The starting design, an 80-residue minibinder, was modelled with its second and fourth helices lying against TusB, a sulfurtransferase complex subunit from Gammaproteobacteria.

Target sequence: MLHIVRHSPHNEPRLSSCLQVLVEDQGLLLIEDAVYALLPGSEARQQLSQLAPGIQLFALEPDLLARGLALDDLPAGVSSIDYQRMVDLCVSYDKVVSW

Starting design: SEDEDMNVDPETPAGFKRHLKLLSRIYRMVNRMVENRESADLDEVRRLLRRYRRYLARLRDEILRLILRRIIYMLEQLLQ

This is the structural model for those sequences.
């Protein structure tokens, strides 16, 4: 299963709710304002660093760049992906859920 | 065919996957048009825009809509 979160984690519970149900071998894709979870020093970034190592983490590169987040400052284990890769990723999972 | 895939129920797992595979093929085609924009057939681009805007109007699924909106944006850039 691939989980997609679009909303900023600031005063918004959808990322937190997603993190509560994530299990090993699932993926999490951050797009749009959800990429703010990757801001250095943010509480959301710390929560992401505590996820089980079998969870696959992705962030959409165009959304990172549009918001001024540096690709070389991403947490270990987070893959930045382009739009082509995002579509292929959605095809590769048995199930895709948007929060 | 595209028409058949556009009409399957996206709320079923099989239907959702058919829409995703269709959108993947469309994305690749449109990306090649963008890469070769100086050779683009603008009448074909306008025809695709009308077709995919109608498709978007009928889609309810947020993920499929997000992908299709990106495709439409790419086609719109070709007419700029």
């Amino acid at each position: 299963m691939l989980h997609i979160v679009r909303h900023s984690p600031h005063n918004e519970p959808r990322l937190s709710s997603c993190l509560q149900v994530l299990v090993e071998d699932q993926g999490l894709l951050l797009i749009e304002d959800a990429v703010y979870a990757l801001l250095p020093g943010s509480e959301a970034r710390q929560q992401l660093s505590q996820l089980a190592p079998g969870i696959q983490l992705f962030a959409l590169e165009p959304d990172l760049l549009a918001r001024g987040l540096a690709l070389d400052d991403l947490p270990a284990g987070v893959s930045s992906i382009d739009y082509q890769r995002m579509v292929d990723l959605c095809v590769s999972y048995d199930k895709v859920v948007s929060w | 065919s595209e028409d058949e895939d556009m009409n399957v129920d996206p709320e079923t797992p099989a239907g959702f996957k058919r829409h995703l595979k269709l959108l993947s093929r469309i994305y690749r085609m449109v990306n090649r048009m963008v890469e070769n924009r100086e050779s683009a057939d603008l009448d074909e681009v306008r025809r695709l825009l009308r077709r995919y805007r109608r498709y978007l109007a009928r889609l309810r699924d947020e993920i499929l809509r997000l992908i299709l909106r990106r495709i439409i944006y790419m086609l719109e850039q070709l007419l700029q």

Binder helix 2 followed the target helix that runs through Y83 to V91, with Y27 and R28 at one end and K17, L20 and K21 at the other. From helix 4, I67 rested on target V87, while I63 reached the target's strand residues I4, V96 and S98. All structures, and all verdicts on binding, were computed rather than measured. Each variant was built on, and compared with, the best design at that point, the parent sequence.

K17->T lowered predicted affinity. From helix 2, the lysine had hydrogen-bonded to the backbone of target V91 and Y93. Threonine, probably too short to span that distance, kept no stable contact with the target.

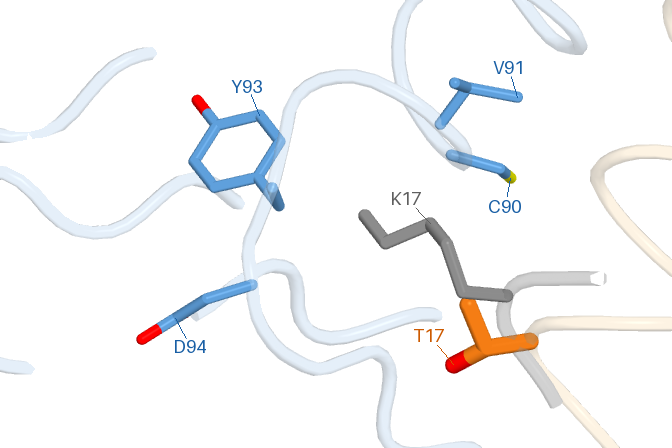
K17->T is shown near target V91 and Y93, with the old side chain gray, the new one orange and target residues blue. In every panel, a dashed line is a polar contact in that particular model; some don't hold up in repeat predictions, and the text doesn't count them.

K17->L also came out behind in the prediction. Leucine has no side-chain donor to replace those hydrogen bonds and only grazed target V91, which binder K21 also stopped touching.

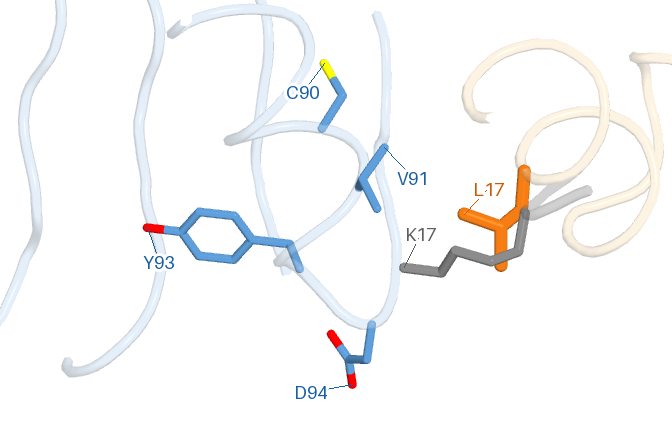
K17->L is shown with target C90, V91, Y93 and D94.

With K17->V, computed binding went down sharply. Valine made no lasting contact, and binder K21 again lost target V91. All three replacements gave up the backbone hydrogen bonds, the likely common cost, although the contacts did not explain why valine fared worst.

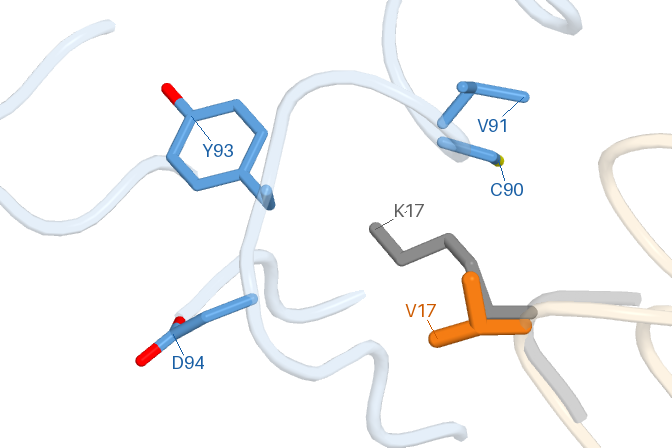
K17->V appears beside target V91 and Y93.

I67->N, in helix 4, underperformed badly in silico. Asparagine still lay against target V87, as isoleucine had, so the penalty was probably chemical: an amide pressed onto a hydrophobic surface sheds water without gaining hydrogen-bond partners.

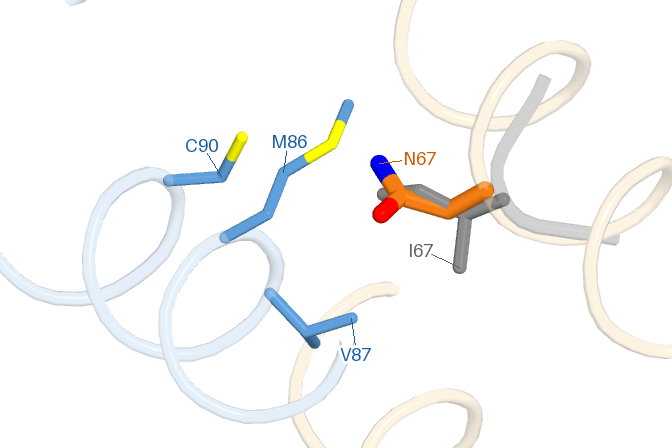
I67->N is drawn with target M86, V87 and C90.

Y27->M, in helix 2, gave much higher predicted affinity and became the parent sequence. Methionine kept the tyrosine's contacts with target Y83 and Q84 and added V87. Elsewhere on the binder, S24 gained hydrogen bonds to target Q84, and K17 settled against target V91. A slim, flexible side chain may have let the whole helix seat more closely than the ring allowed.

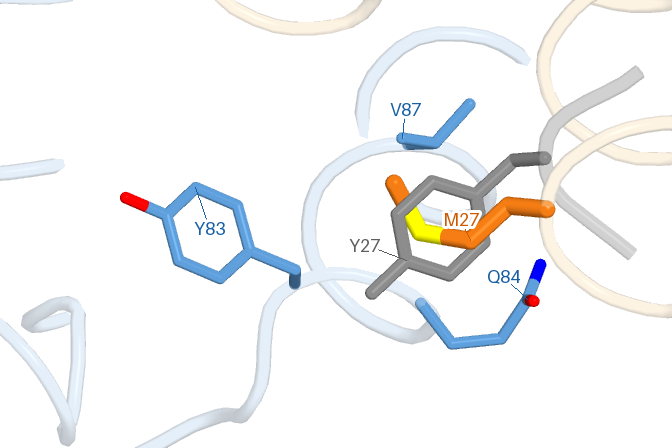
Y27->M is shown among target Y83, Q84 and V87.

S24->I fell far behind in the prediction. This helix 2 serine had hydrogen-bonded to target Q84 and D88, and isoleucine put branched bulk in place of its hydroxyl. The variant could not be placed reliably on the target, so crowding of this polar spot was only a plausible explanation.

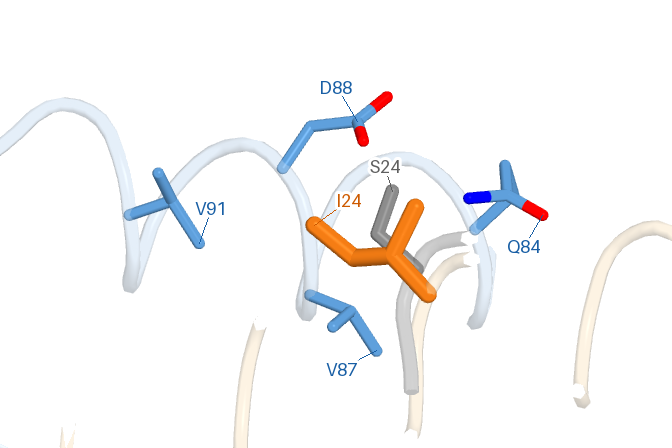
S24->I is drawn with target Q84, V87, D88 and V91.

Computed binding went down with R70->F, in helix 4. Phenylalanine leaned on target Y83 as arginine had, but binder S24 lost its backbone hydrogen bond to target Q84. A rigid ring may have adapted to this spot less well than a flexible chain.

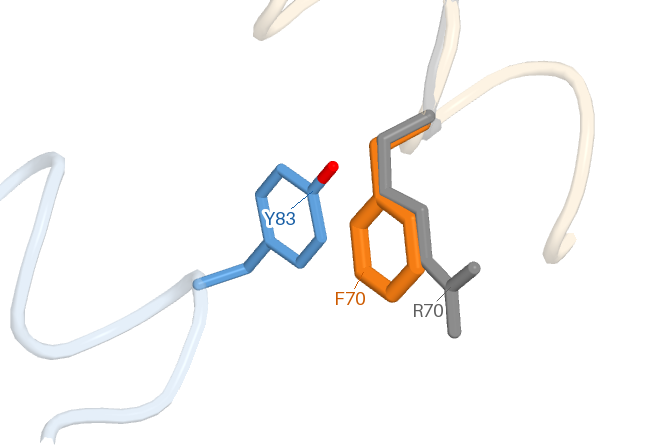
R70->F appears next to target Y83.

R28->D, in helix 2, underperformed in silico. The backbone hydrogen bond to target Q84 survived, but the salt bridge to target D88 was gone, and binder M27 lost touch with target V87. Swapping a positive partner for a negative charge near D88 was the likely cost.

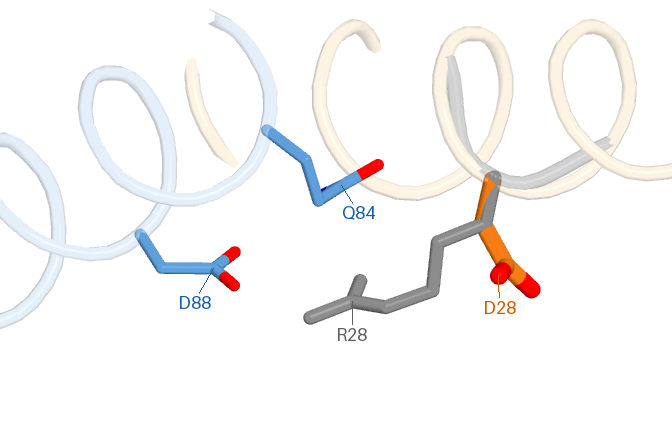
R28->D is shown with target Q84 and D88.

R70->M left predicted affinity about the same, and arginine was retained. Methionine touched target M86 as well as Y83. Binder I63 and L66 gained contacts, while K17 lost its packing against target V91 and S24 its backbone hydrogen bond to target Q84. Since that bond also vanished with phenylalanine, its loss alone did not decide the outcome. A long, flexible chain seemed to matter more here than charge.

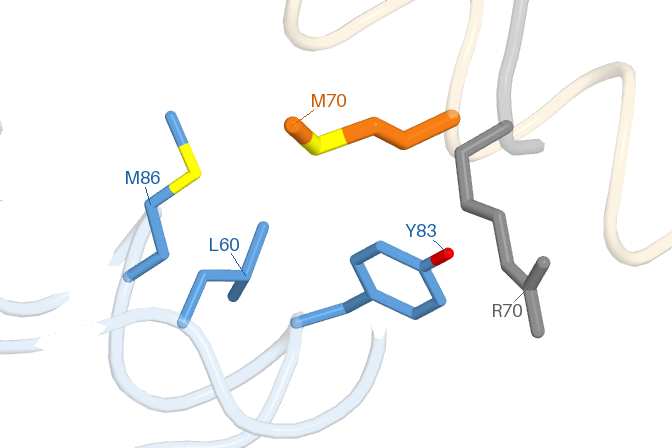
R70->M is drawn with target L60, Y83 and M86.

Predicted affinity was much lower for I67->W. In the parent sequence, isoleucine sat on target M86 and V87. Tryptophan kept M86 and reached I4 and C90, but lost V87, as did binder M27. Gains elsewhere, including a salt bridge from binder R70 to target D63, did not compensate, suggesting that the large ring disturbed the fit around V87.

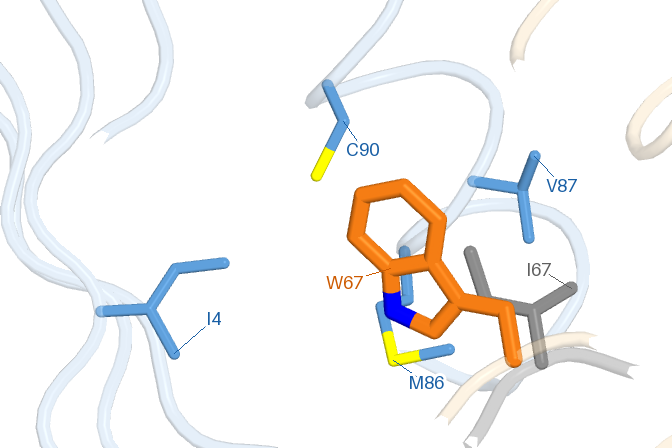
I67->W is shown among target I4, M86, V87 and C90.

E62->P came out level in the prediction and was not carried forward. This helix 4 glutamate had formed a salt bridge with target R6 in the starting design, but only brushed it in the parent sequence. Proline made no persistent contact, and apparently there was little to lose.

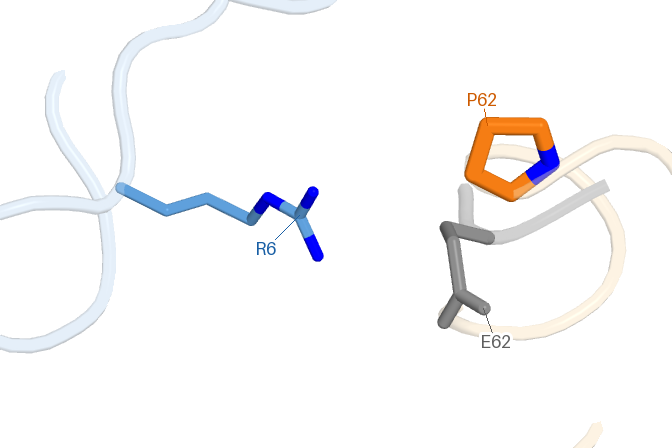
E62->P appears near target R6.

I67->Y sent computed binding steeply down. No trustworthy arrangement of the complex emerged, so the fate of the contacts with target M86 and V87 was unknown. Taken with asparagine and tryptophan, the result suggested a site suited to a hydrophobic side chain of moderate size.

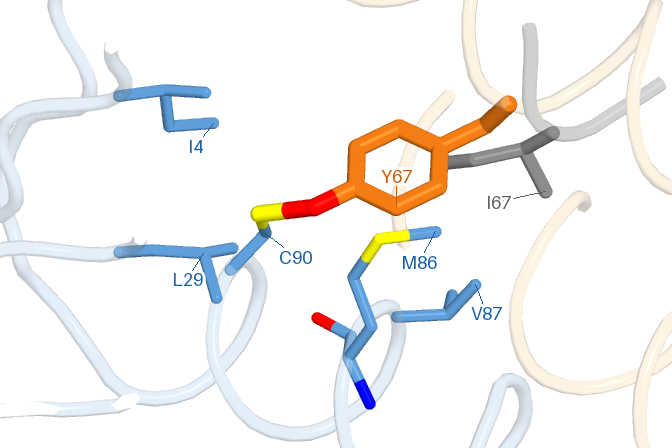
I67->Y is drawn with target I4, L29, M86, V87 and C90.

L23->S, in helix 2, left computed binding essentially unchanged, and leucine stayed. Both side chains only skimmed target V87, which probably explains why a small polar residue could stand in for a larger hydrophobic one.

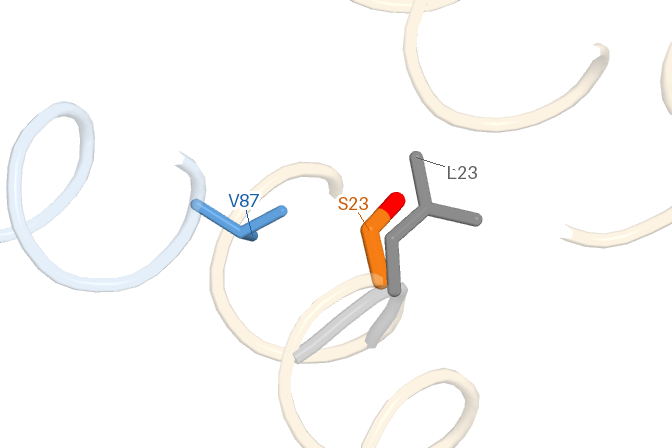
L23->S is shown beside target V87.

M27->H underperformed by a wide margin in silico. Histidine stayed against target Y83 and Q84, even hydrogen-bonding to the latter, but missed V87. Binder S24, R28 and N31 each lost a hydrogen bond to Q84, so the new bond seemed to come at the expense of the surrounding network.

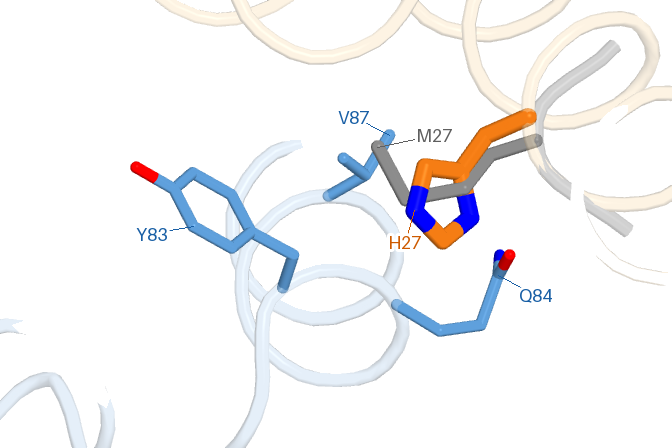
M27->H appears with target Y83, Q84 and V87.

M27->F likewise gave far lower predicted affinity. Phenylalanine met target Y83 and Q84 but not V87, and binder S24 and R28 lost hydrogen bonds to Q84. Tyrosine, histidine and phenylalanine all trailed methionine despite their differing polarity, which pointed to ring shape as the problem.

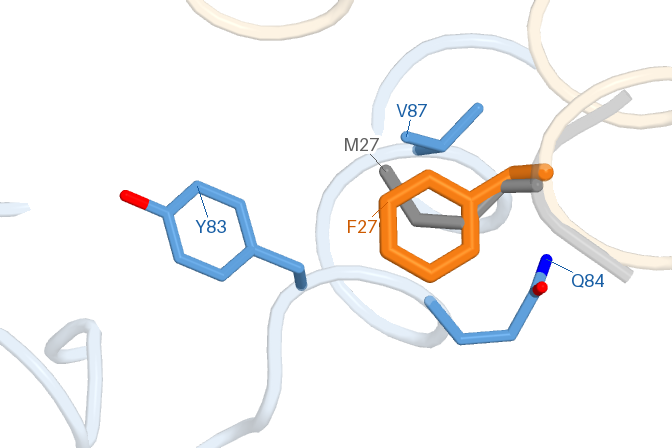
M27->F is drawn with target Y83, Q84 and V87.

L66->I, in helix 4, came out ahead in the prediction and joined the parent sequence. Leucine had lightly touched target I31, E32, Y83 and M86, and isoleucine was similarly peripheral, exchanging M86 for R6. Binder E62 gained packing against target R6, while S24 lost its backbone hydrogen bond to target Q84. These small shifts did not clearly explain the gain.

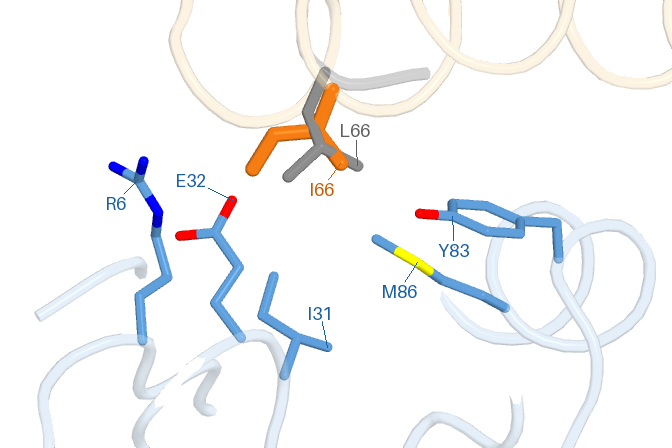
L66->I is shown among target R6, I31, E32, Y83 and M86.

With L20->A, in helix 2, computed binding went up, and the mutation was kept. Leucine had touched target C90 and V91, whereas alanine reached only C90. Binder F16 now met C90 too, and S24 regained its backbone hydrogen bond to target Q84 and nestled against V87. The smaller side chain may have let its neighbours approach more closely, outweighing the loss of binder M27's contact with target V87 and of binder E62's packing and salt bridge with target R6.

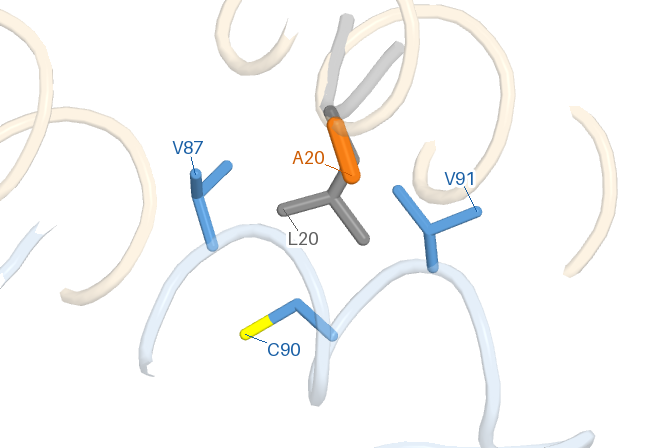
L20->A appears with target V87, C90 and V91.

N31->Y, in helix 2, performed about as well as the parent sequence in silico and was not adopted. Asparagine's hydrogen bond to target Q84 gave way to tyrosine lying against the same residue, apparently an even trade.

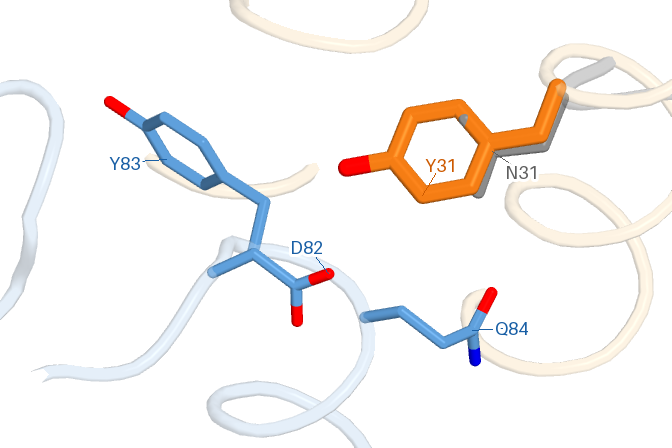
N31->Y is drawn with target D82, Y83 and Q84.

The best design overall carried Y27->M + L66->I + L20->A, with a confidently modelled interface and much higher predicted affinity than the starting design.

Final design: SEDEDMNVDPETPAGFKRHAKLLSRIMRMVNRMVENRESADLDEVRRLLRRYRRYLARLRDEILRIILRRIIYMLEQLLQ

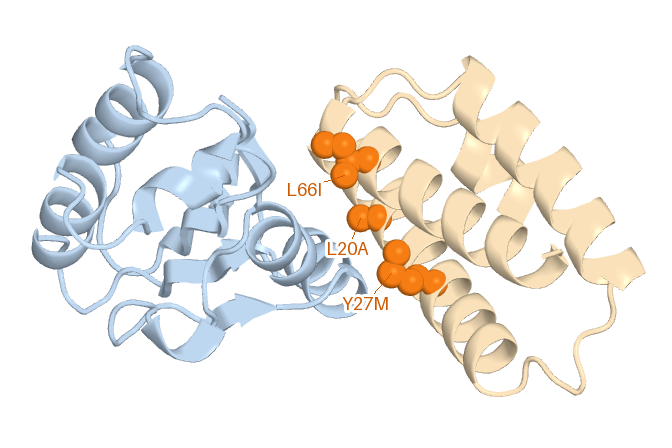
The final complex is shown with the target pale blue, the binder pale orange and the side chains that differ from the start as orange spheres.

Against TusB, the predictions favor a binder that fits closely along the target helix from Y83 to V91. On binder helix 2, that means a long hydrogen-bond donor, K17, for the backbone of target V91 and Y93, a small polar S24 for target Q84 and D88, and a positive R28 opposite D88. They also favor small alanine over leucine at 20 and flexible methionine at 27. On helix 4, they favor isoleucine at 67, over target M86 and V87, isoleucine rather than leucine at 66, and a flexible arginine or methionine at 70, beside target Y83. Binder F16 and I63 add hydrophobic contacts with the target's strands, though neither was varied, while binder positions 23, 31 and 62 each tolerated the one replacement tried. The changes to avoid are shorter uncharged side chains at 17, hydrophobic bulk at 24, a negative charge at 28, a polar amide at 67, and aromatic rings at 27, 67 or 70.